User: A loop phenylalanine stands out at this site on anaerobic ribonucleoside-triphosphate reductase-activating protein. How does the 94-residue minibinder meet it?

Target: MISVIKIVEDTTVDGPGFRTTVYAAGCPNACPGCHNPQSWDIGAGTLMTTEEIMRVIRADEFADVTFSGGDPMFQPEGFAELAEAVKRETGKNIWCYTGYKFERLRHDRRQAELLQYIDVLVDGPYVESLRDRDVLFRGSRNQRLIDVQASLREGEVVLYAQ

Starting binder: MSDEGLSPDEKEEREKRRKKLESKLEKIEEAIDQAAEEKESIAKEYFELKEKGDESKENKEKLKELKDDYRAVKIILRYLEKMKEKIERKLEKL

Structure prediction before any mutation:
């Protein structure tokens, strides 16, 4: 079960190519200048099962998957179940946006479990003073595009395309 | 594109699929253009900064960031171009 604000199909702004983006409810970080402050409340979403979400994900053969919204890492168990199903049933690429740093996620068992299924992590809190609308797929310059699988193999952060 | 042997319902479904694929193609082409512009912008900024020859730690870190961003955009652009080719191939088979 995941508390979901919305699912947006066929988007090109939440990762490369077409994406089915699951916008999670709930965020621990009440960030100043957040684009979606109503998503901070986990109660603002609708509870959805893995199968309900998978029906939407399966509907578009061209779209890969993005987890975004509030913070997917605030619901790590539900997203880990979904991510496992995405990989098992479709093999689709998964991008994840989070305010948490990769280094911190590795030390929480439930967040680390979700991390195992992620291809690219866009990590770091949105920082208004570092906003840069010209960088692809990041809201502010402090955020990183992390190759999660390479980082887990190496035991250190490996940036996407490094 | 041949209509031979298709019922009216089958022709309608093929036309819906063609329009869906054409819409996706337009979107992916826009994404390719945006990524290509970002790639050019990063390259320009990198060479302008490098030409100044400022060897401060801050400048060296910025040059590294620009180089990393350039590499990321190149891979994203290849991803988008492969998606475009996939869509084009599906359109040819309708």
């Amino acid at each position: 079960m995941i508390s979901v604000i919305k699912i947006v199909e066929d988007t090109t702004v939440d990762g490369p190519g077409f994406r089915t983006t699951v916008y999670a409810a709930g965020c621990p970080n009440a960030c100043p200048g957040c684009h979606n402050p109503q998503s901070w409340d986990i109660g603002a979403g609708t509870l959805m099962t893995t199968e309900e979400i998978m029906r939407v994900i399966r509907a578009d053969e061209f779209a890969d998957v993005t987890f975004s919204g509030g913070d997917p890492m605030f619901q790590p168990e539900g997203f880990a179940e979904l991510a496992e199903a995405v990989k098992r049933e479709t093999g689709k690429n998964i991008w994840c946006y989070t305010g948490y740093k990769f280094e911190r996620l590795r030390h929480d068992r439930r967040q680390a479990e979700l991390l195992q299924y992620i291809d690219v992590l866009v990590d770091g809190p949105y920082v208004e003073s570092l906003r840069d609308r010209d960088v692809l797929f990041r809201g502010s310059r402090n955020q990183r595009l992390i190759d999660v699988q390479a980082s887990l193999r190496e035991g250190e952060v490996v940036l996407y395309a490094q | 594109m041949s209509d031979e042997g298709l019922s009216p319902d089958e022709k309608e479904e093929r036309e819906k699929r063609r329009k869906k694929l054409e819409s996706k193609l337009e979107k992916i082409e826009e994404a390719i253009d945006q990524a290509a512009e970002e790639k050019e912008s990063i390259a320009k900024e990198y060479f302008e900064l490098k030409e100044k020859g400022d060897e401060s730690k801050e400048n060296k870190e910025k040059l590294k960031e620009l180089k990393d961003d350039y590499r990321a955009v190149k891979i994203i652009l290849r991803y988008l171009e492969k998606m475009k080719e996939k869509i084009e191939r599906k359109l040819e088979k309708l």

Expert: That residue is target F62, surrounded by binder L21 and K24 from helix 1 and M83, K86, I87 and K90 from helix 2. Nearby, binder lysines pair with target D10, D60 and E61. Farther along, the helices meet the target's L136 to R138 loop and its tail around Y160. Every structure and binding effect discussed here is a computed prediction, with no measurement behind it.

User: With that as the working design, what does R17→P + I28→E do?

Expert: Predicted binding is reduced, so neither substitution is kept. In helix 1, binder R17 has no stable partner, while I28 rests against target G17 and F18. The variant cannot be placed reliably on the target. Proline may disrupt the helix, and glutamate may be costly to bury beside an aromatic ring, but their effects are not separated.

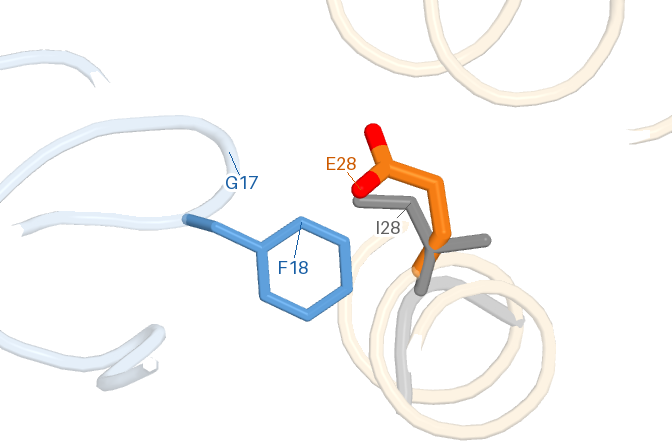
I28→E overlaid on the earlier pose by target G17 and F18, with the old side chain gray, the new one orange and target residues blue. In every panel, a dashed line is a polar contact in that particular model; a bond that most other predictions lack is treated as absent in the text.

User: What about L21→E?

Expert: It is predicted to be damaging, and leucine stays. This helix 1 residue lies against target F62, and with glutamate no dependable binding arrangement emerges. The ring probably needs a nonpolar neighbor here, and the target's adjacent acids may repel another negative charge.

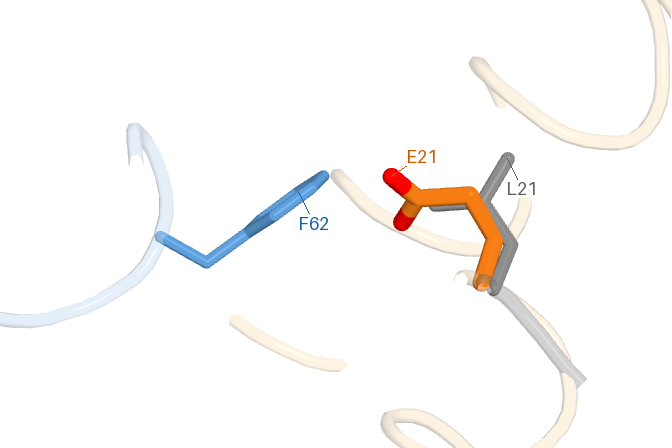
L21→E superimposed on the earlier pose beside target F62.

User: How does I28→T fare?

Expert: It underperforms in silico and is dropped. Isoleucine covers target G17 and F18, whereas threonine leaves the binder's placement uncertain. Threonine keeps the branched shape but is smaller and polar, which suggests that hydrophobic bulk matters here, consistent with the glutamate variant.

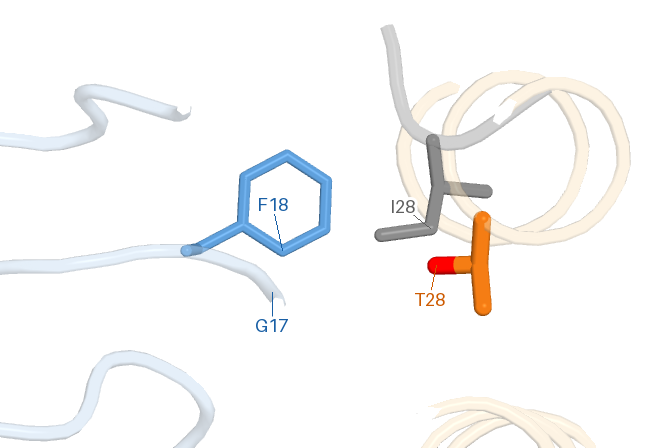
I28→T with target G17 and F18.

User: And A72→K + K86→F?

Expert: The pair reduces predicted binding and is set aside. In helix 2, binder A72 only grazes target L145 and A161, while K86 lies along target F62. The variant has no trustworthy bound structure. Lysine could crowd the space around alanine, or losing the charge at 86 could be responsible.

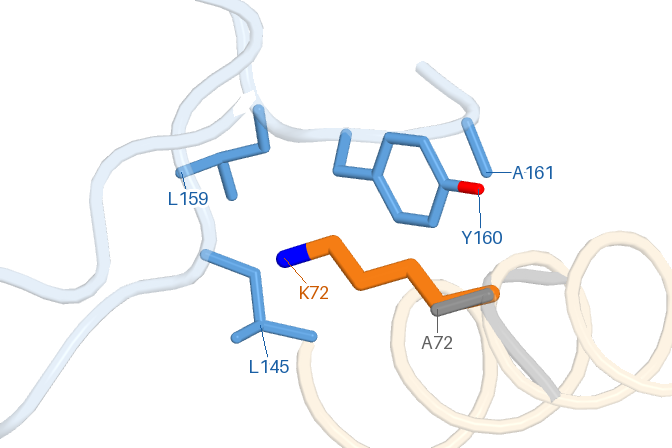
A72→K overlaid on the earlier pose among target L145, L159, Y160 and A161.

User: What happens with K86→I alone?

Expert: This is predicted to be damaging, so K86 remains. Lysine contacts target F62, yet the more hydrophobic isoleucine yields no convincing complex. A flexible, positively charged side chain may suit a ring flanked by target acids better than either isoleucine or phenylalanine does.

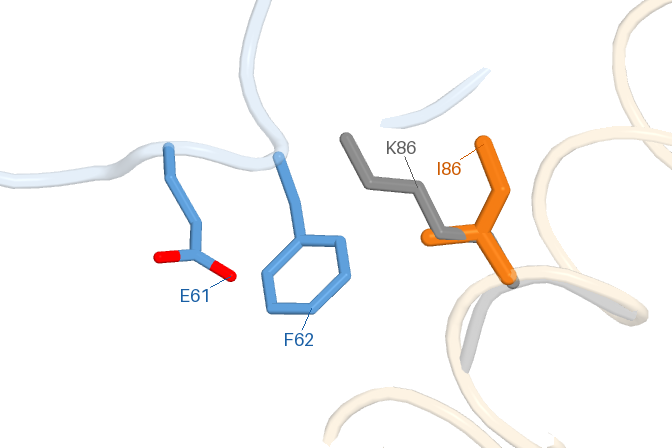
K86→I superimposed on the earlier pose near target E61 and F62.

User: What does D69→W do?

Expert: Predicted binding is improved, and W69 enters the working design. This helix 2 position gives up a salt bridge to target R138 and instead nestles against target L136, R138 and L145. Binder L80 also gains contact with target P16. The broad indole ring plausibly buries enough nonpolar surface to outweigh the lost ion pair.

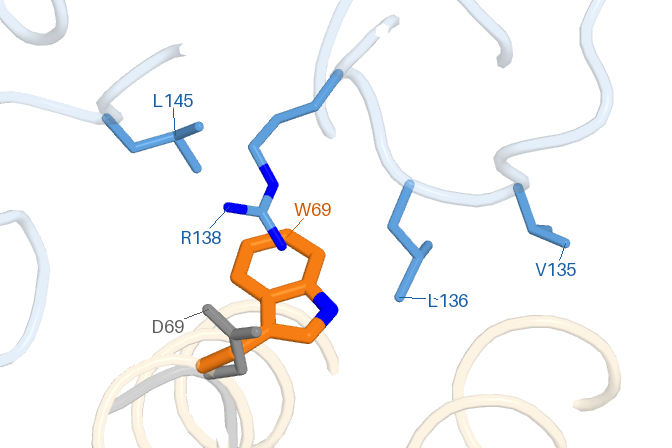
D69→W with target V135, L136, R138 and L145.

User: How about E45→L + R71→V?

Expert: The variant underperforms the working design in silico and is not carried forward. Binder position 45, in helix 1, makes no lasting target contact with either side chain. In helix 2, R71 hydrogen-bonds to the backbone of target A161 and touches target Q162, whereas valine only rests against A161. Losing that polar reach is a plausible cause, though an indirect effect from 45 remains possible.

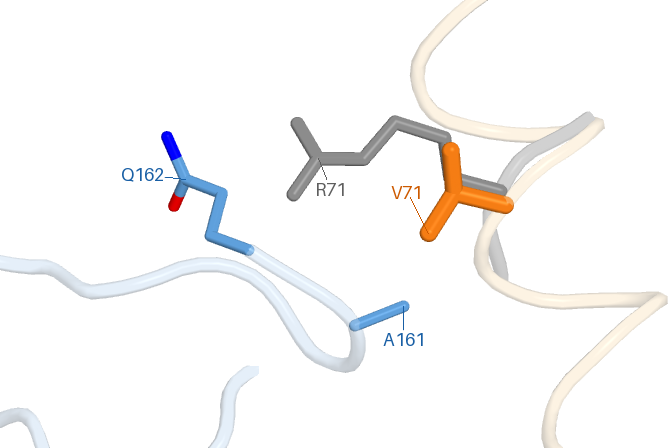
R71→V beside target A161 and Q162.

User: What comes of K24→V + K62→E?

Expert: Predicted binding is sharply reduced, and both are discarded. Binder K24 forms salt bridges with target D10 and D60 while lying against target F18 and F62. Binder K62, in helix 2, sits near the like-charged target R141, so glutamate might seem helpful, but the variant cannot be positioned with confidence. Suspicion falls on valine, which lacks lysine's reach and charge, although this pair cannot settle it.

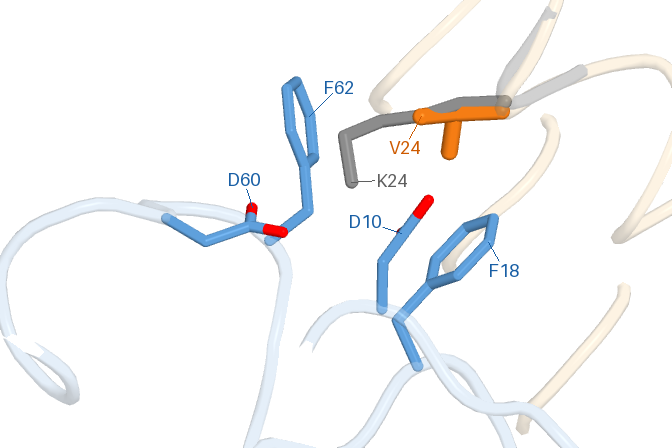
K24→V overlaid on the earlier pose among target D10, F18, D60 and F62.

User: And K24→L by itself?

Expert: It is predicted to be severely damaging, so lysine stays. No reliable complex is modelled. Leucine could in principle cover target F18 and F62, but it cannot pair with target D10 and D60. Nonpolar contact alone therefore seems insufficient at this position.

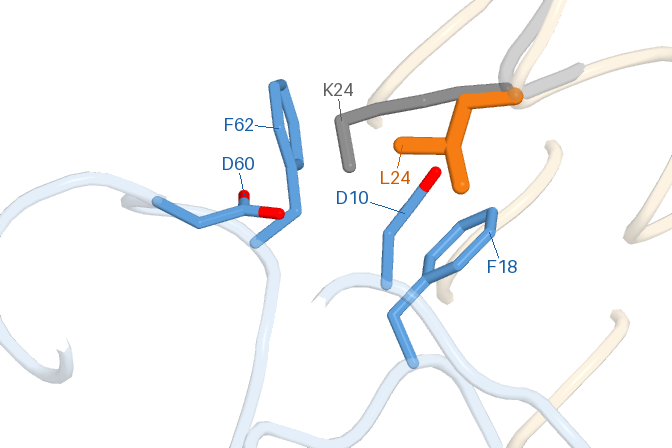
K24→L superimposed on the earlier pose with target D10, F18, D60 and F62.

User: What is the effect of L80→D?

Expert: It outperforms the working design by a wide margin in silico, and D80 is carried forward with W69. In helix 2, leucine's contact with target P16 gives way to a hydrogen bond from aspartate to the backbone of target G17. Elsewhere, binder R17 pairs with target E61, binder K27 bonds to the backbone of target D10, and binder A31 meets target T12. A short carboxylate is well suited to accepting a backbone amide's hydrogen bond, and this one may help seat helix 1 as well.

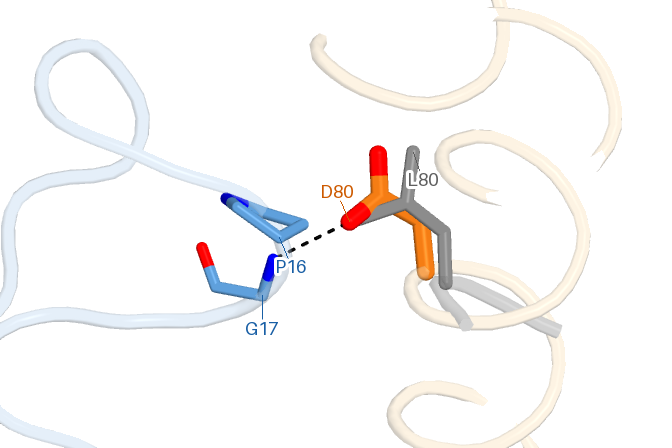
L80→D next to target P16 and G17.

User: How does K27→W + D68→Y compare?

Expert: Predicted binding is reduced, leaving the working design as it is. In helix 1, tryptophan still touches target D10 and F18 but lacks lysine's salt bridge and backbone hydrogen bond to D10. In helix 2, D68 only skims the target's tail, while tyrosine lies against target L159, Y160 and A161 and bonds to the Y160 backbone. Binder W69 also loses target L136, and binder K62 approaches the positive target R141. The losses apparently outweigh the added contact, though neither substitution can be singled out.

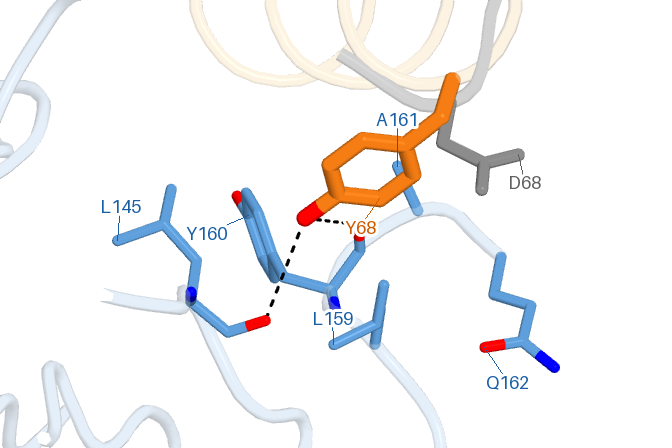
D68→Y with target L145 and L159 through Q162.

User: What about K24→E?

Expert: It underperforms drastically in silico and is rejected. The lysine that bridges target D10 and D60 becomes an acid, and the binder finds no dependable placement. Repulsion is likely, but since neutral leucine also fares badly, the missing positive charge may be explanation enough.

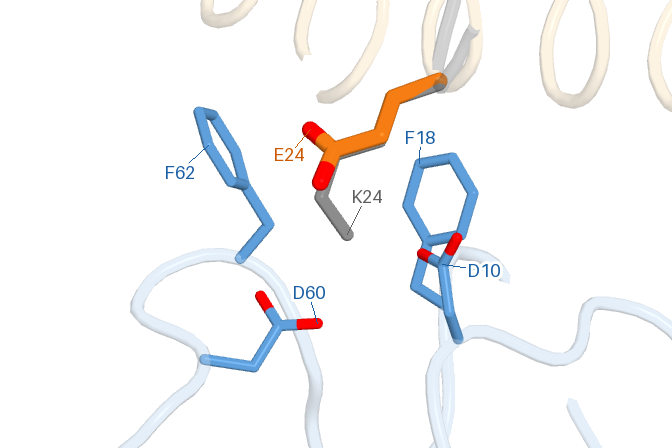
K24→E overlaid on the earlier pose near target D10, F18, D60 and F62.

User: And K86→R?

Expert: It is predicted to be tolerated, with no clear gain, so the working design keeps K86. At this stage both side chains lie against target F62 and hydrogen-bond to the backbone of target E61. Alongside the isoleucine and phenylalanine variants, this suggests a preference for a long, positive hydrogen-bond donor.

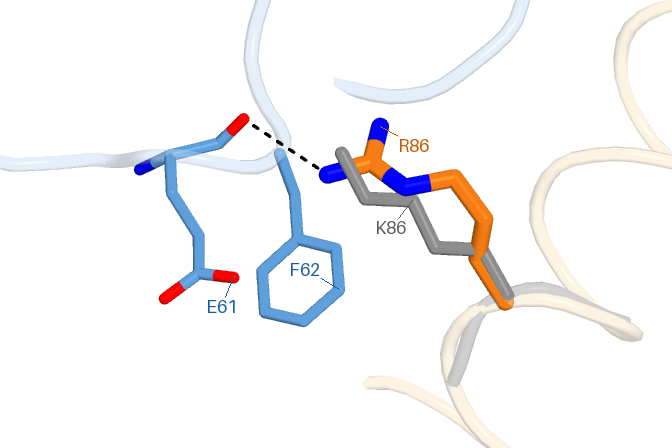
K86→R beside target E61 and F62.

User: What does M83→Y do?

Expert: Predicted binding is greatly reduced, and methionine is retained. From helix 2, M83 fits against target F18 and F62. Tyrosine keeps both, reaches target G17, and hydrogen-bonds to target D64 and the F62 backbone. Binder I76 gains target L136, while binder K27 loses its salt bridge to target D10. These contacts do not readily explain so large a drop; perhaps a rigid ring fits less comfortably than flexible methionine.

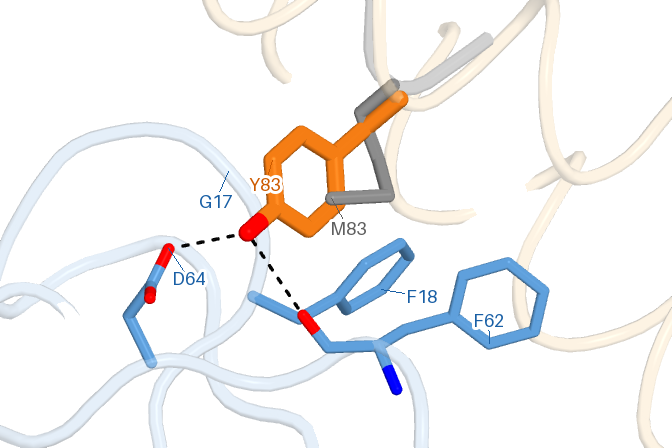
M83→Y among target G17, F18, F62 and D64.

User: How about E38→T + D68→E?

Expert: Predicted binding is essentially unchanged, and neither is adopted. Binder E38, in helix 1, touches target V135 and L136 and bonds to the L136 backbone, while threonine keeps only the L136 packing. Either acid at binder position 68 merely brushes target L159 and Q162. The E38 hydrogen bond thus appears dispensable in this setting.

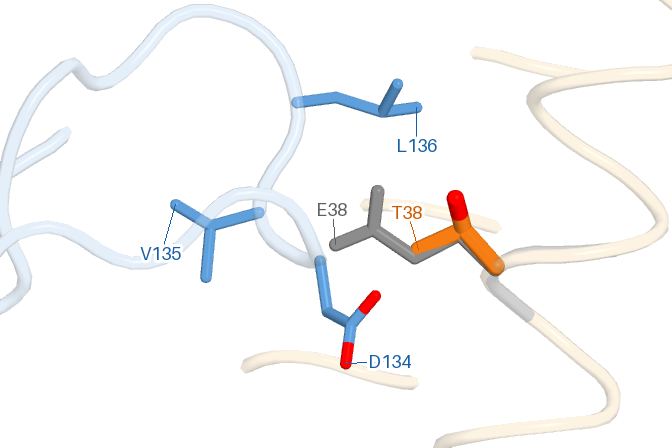
E38→T with target D134, V135 and L136.

User: What happens with K62→R + I75→E?

Expert: The pair is predicted to be advantageous, and both helix 2 substitutions join the working design. Binder position 62 has no persistent partner before or after, and glutamate at 75 lies against target Y160 and A161 as isoleucine does. Binder D68 and I76 gain contact with target L159 and L136, respectively, while binder R17 loses target E61 and binder V73 loses target L136. This reshuffling offers no clear explanation, and neither substitution can take the credit alone.

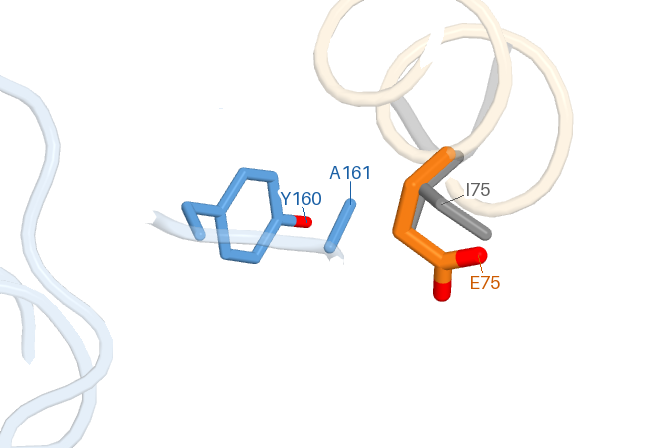
I75→E beside target Y160 and A161.

User: And W69→D + E75→W?

Expert: This variant underperforms in silico, so W69 and E75 stay. Aspartate recovers the salt bridge to target R138 but surrenders tryptophan's packing with target V135, L136, R138 and L145. Tryptophan at 75 meets the same target Y160 and A161 as glutamate. Binder Q34 also loses target L136, and binder K86 loses its backbone bond to target E61. The result fits the earlier preference for W69, though position 75 may contribute.

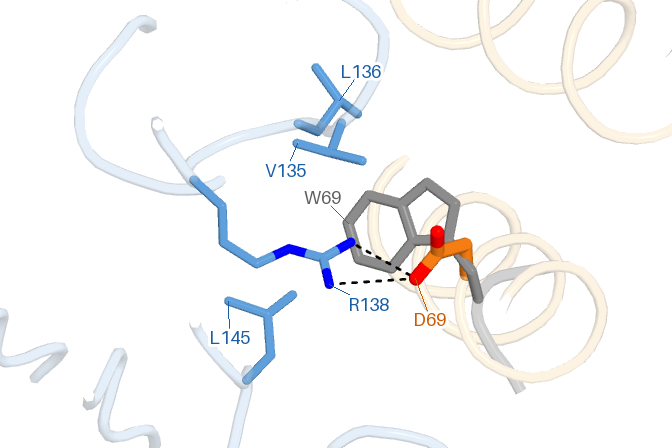
W69→D with target V135, L136, R138 and L145.

User: Which design is best overall, and what does this target want from a binder?

Expert: The best carries K62→R + D69→W + I75→E + L80→D. Its predicted binding is greatly improved over the start, and its interface is modelled with confidence.

Final binder: MSDEGLSPDEKEEREKRRKKLESKLEKIEEAIDQAAEEKESIAKEYFELKEKGDESKENKERLKELKDWYRAVKEILRYDEKMKEKIERKLEKL

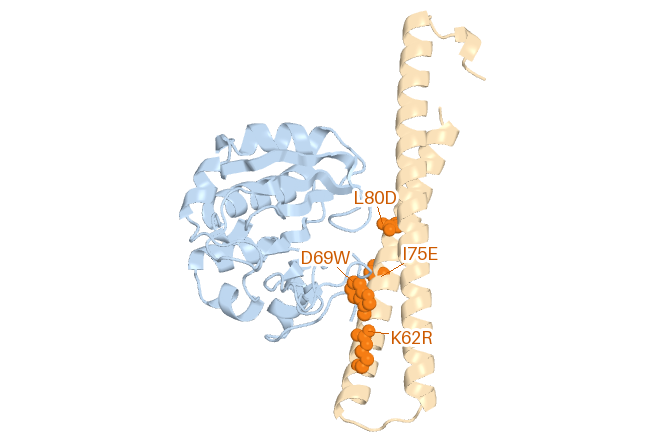
The final complex, with the target pale blue, the binder pale orange and side chains that differ from the start as orange spheres.

The predictions favor nonpolar cover for target F18 and F62, supplied by binder L21, I28, M83 and I87, bordered by long positive side chains. Binder K24 appears especially important, touching both rings while pairing with target D10 and D60. Binder K27 and K90 add salt bridges, and position 86 accepts lysine or arginine.

The individually supported gains are an aspartate at binder position 80, bonding to the target G17 backbone, and a large aromatic at 69, against target L136, R138 and L145. Binder R62 and E75 are favored only as a pair. Binder I76 and Y79 also line the interface, but like I87 and K90 they are not probed by substitution.

The predictions disfavor removing the positive charge at binder positions 24 or 86, placing polar residues at 21 or 28, and putting tyrosine at 83, where extra contacts accompany much weaker predicted binding.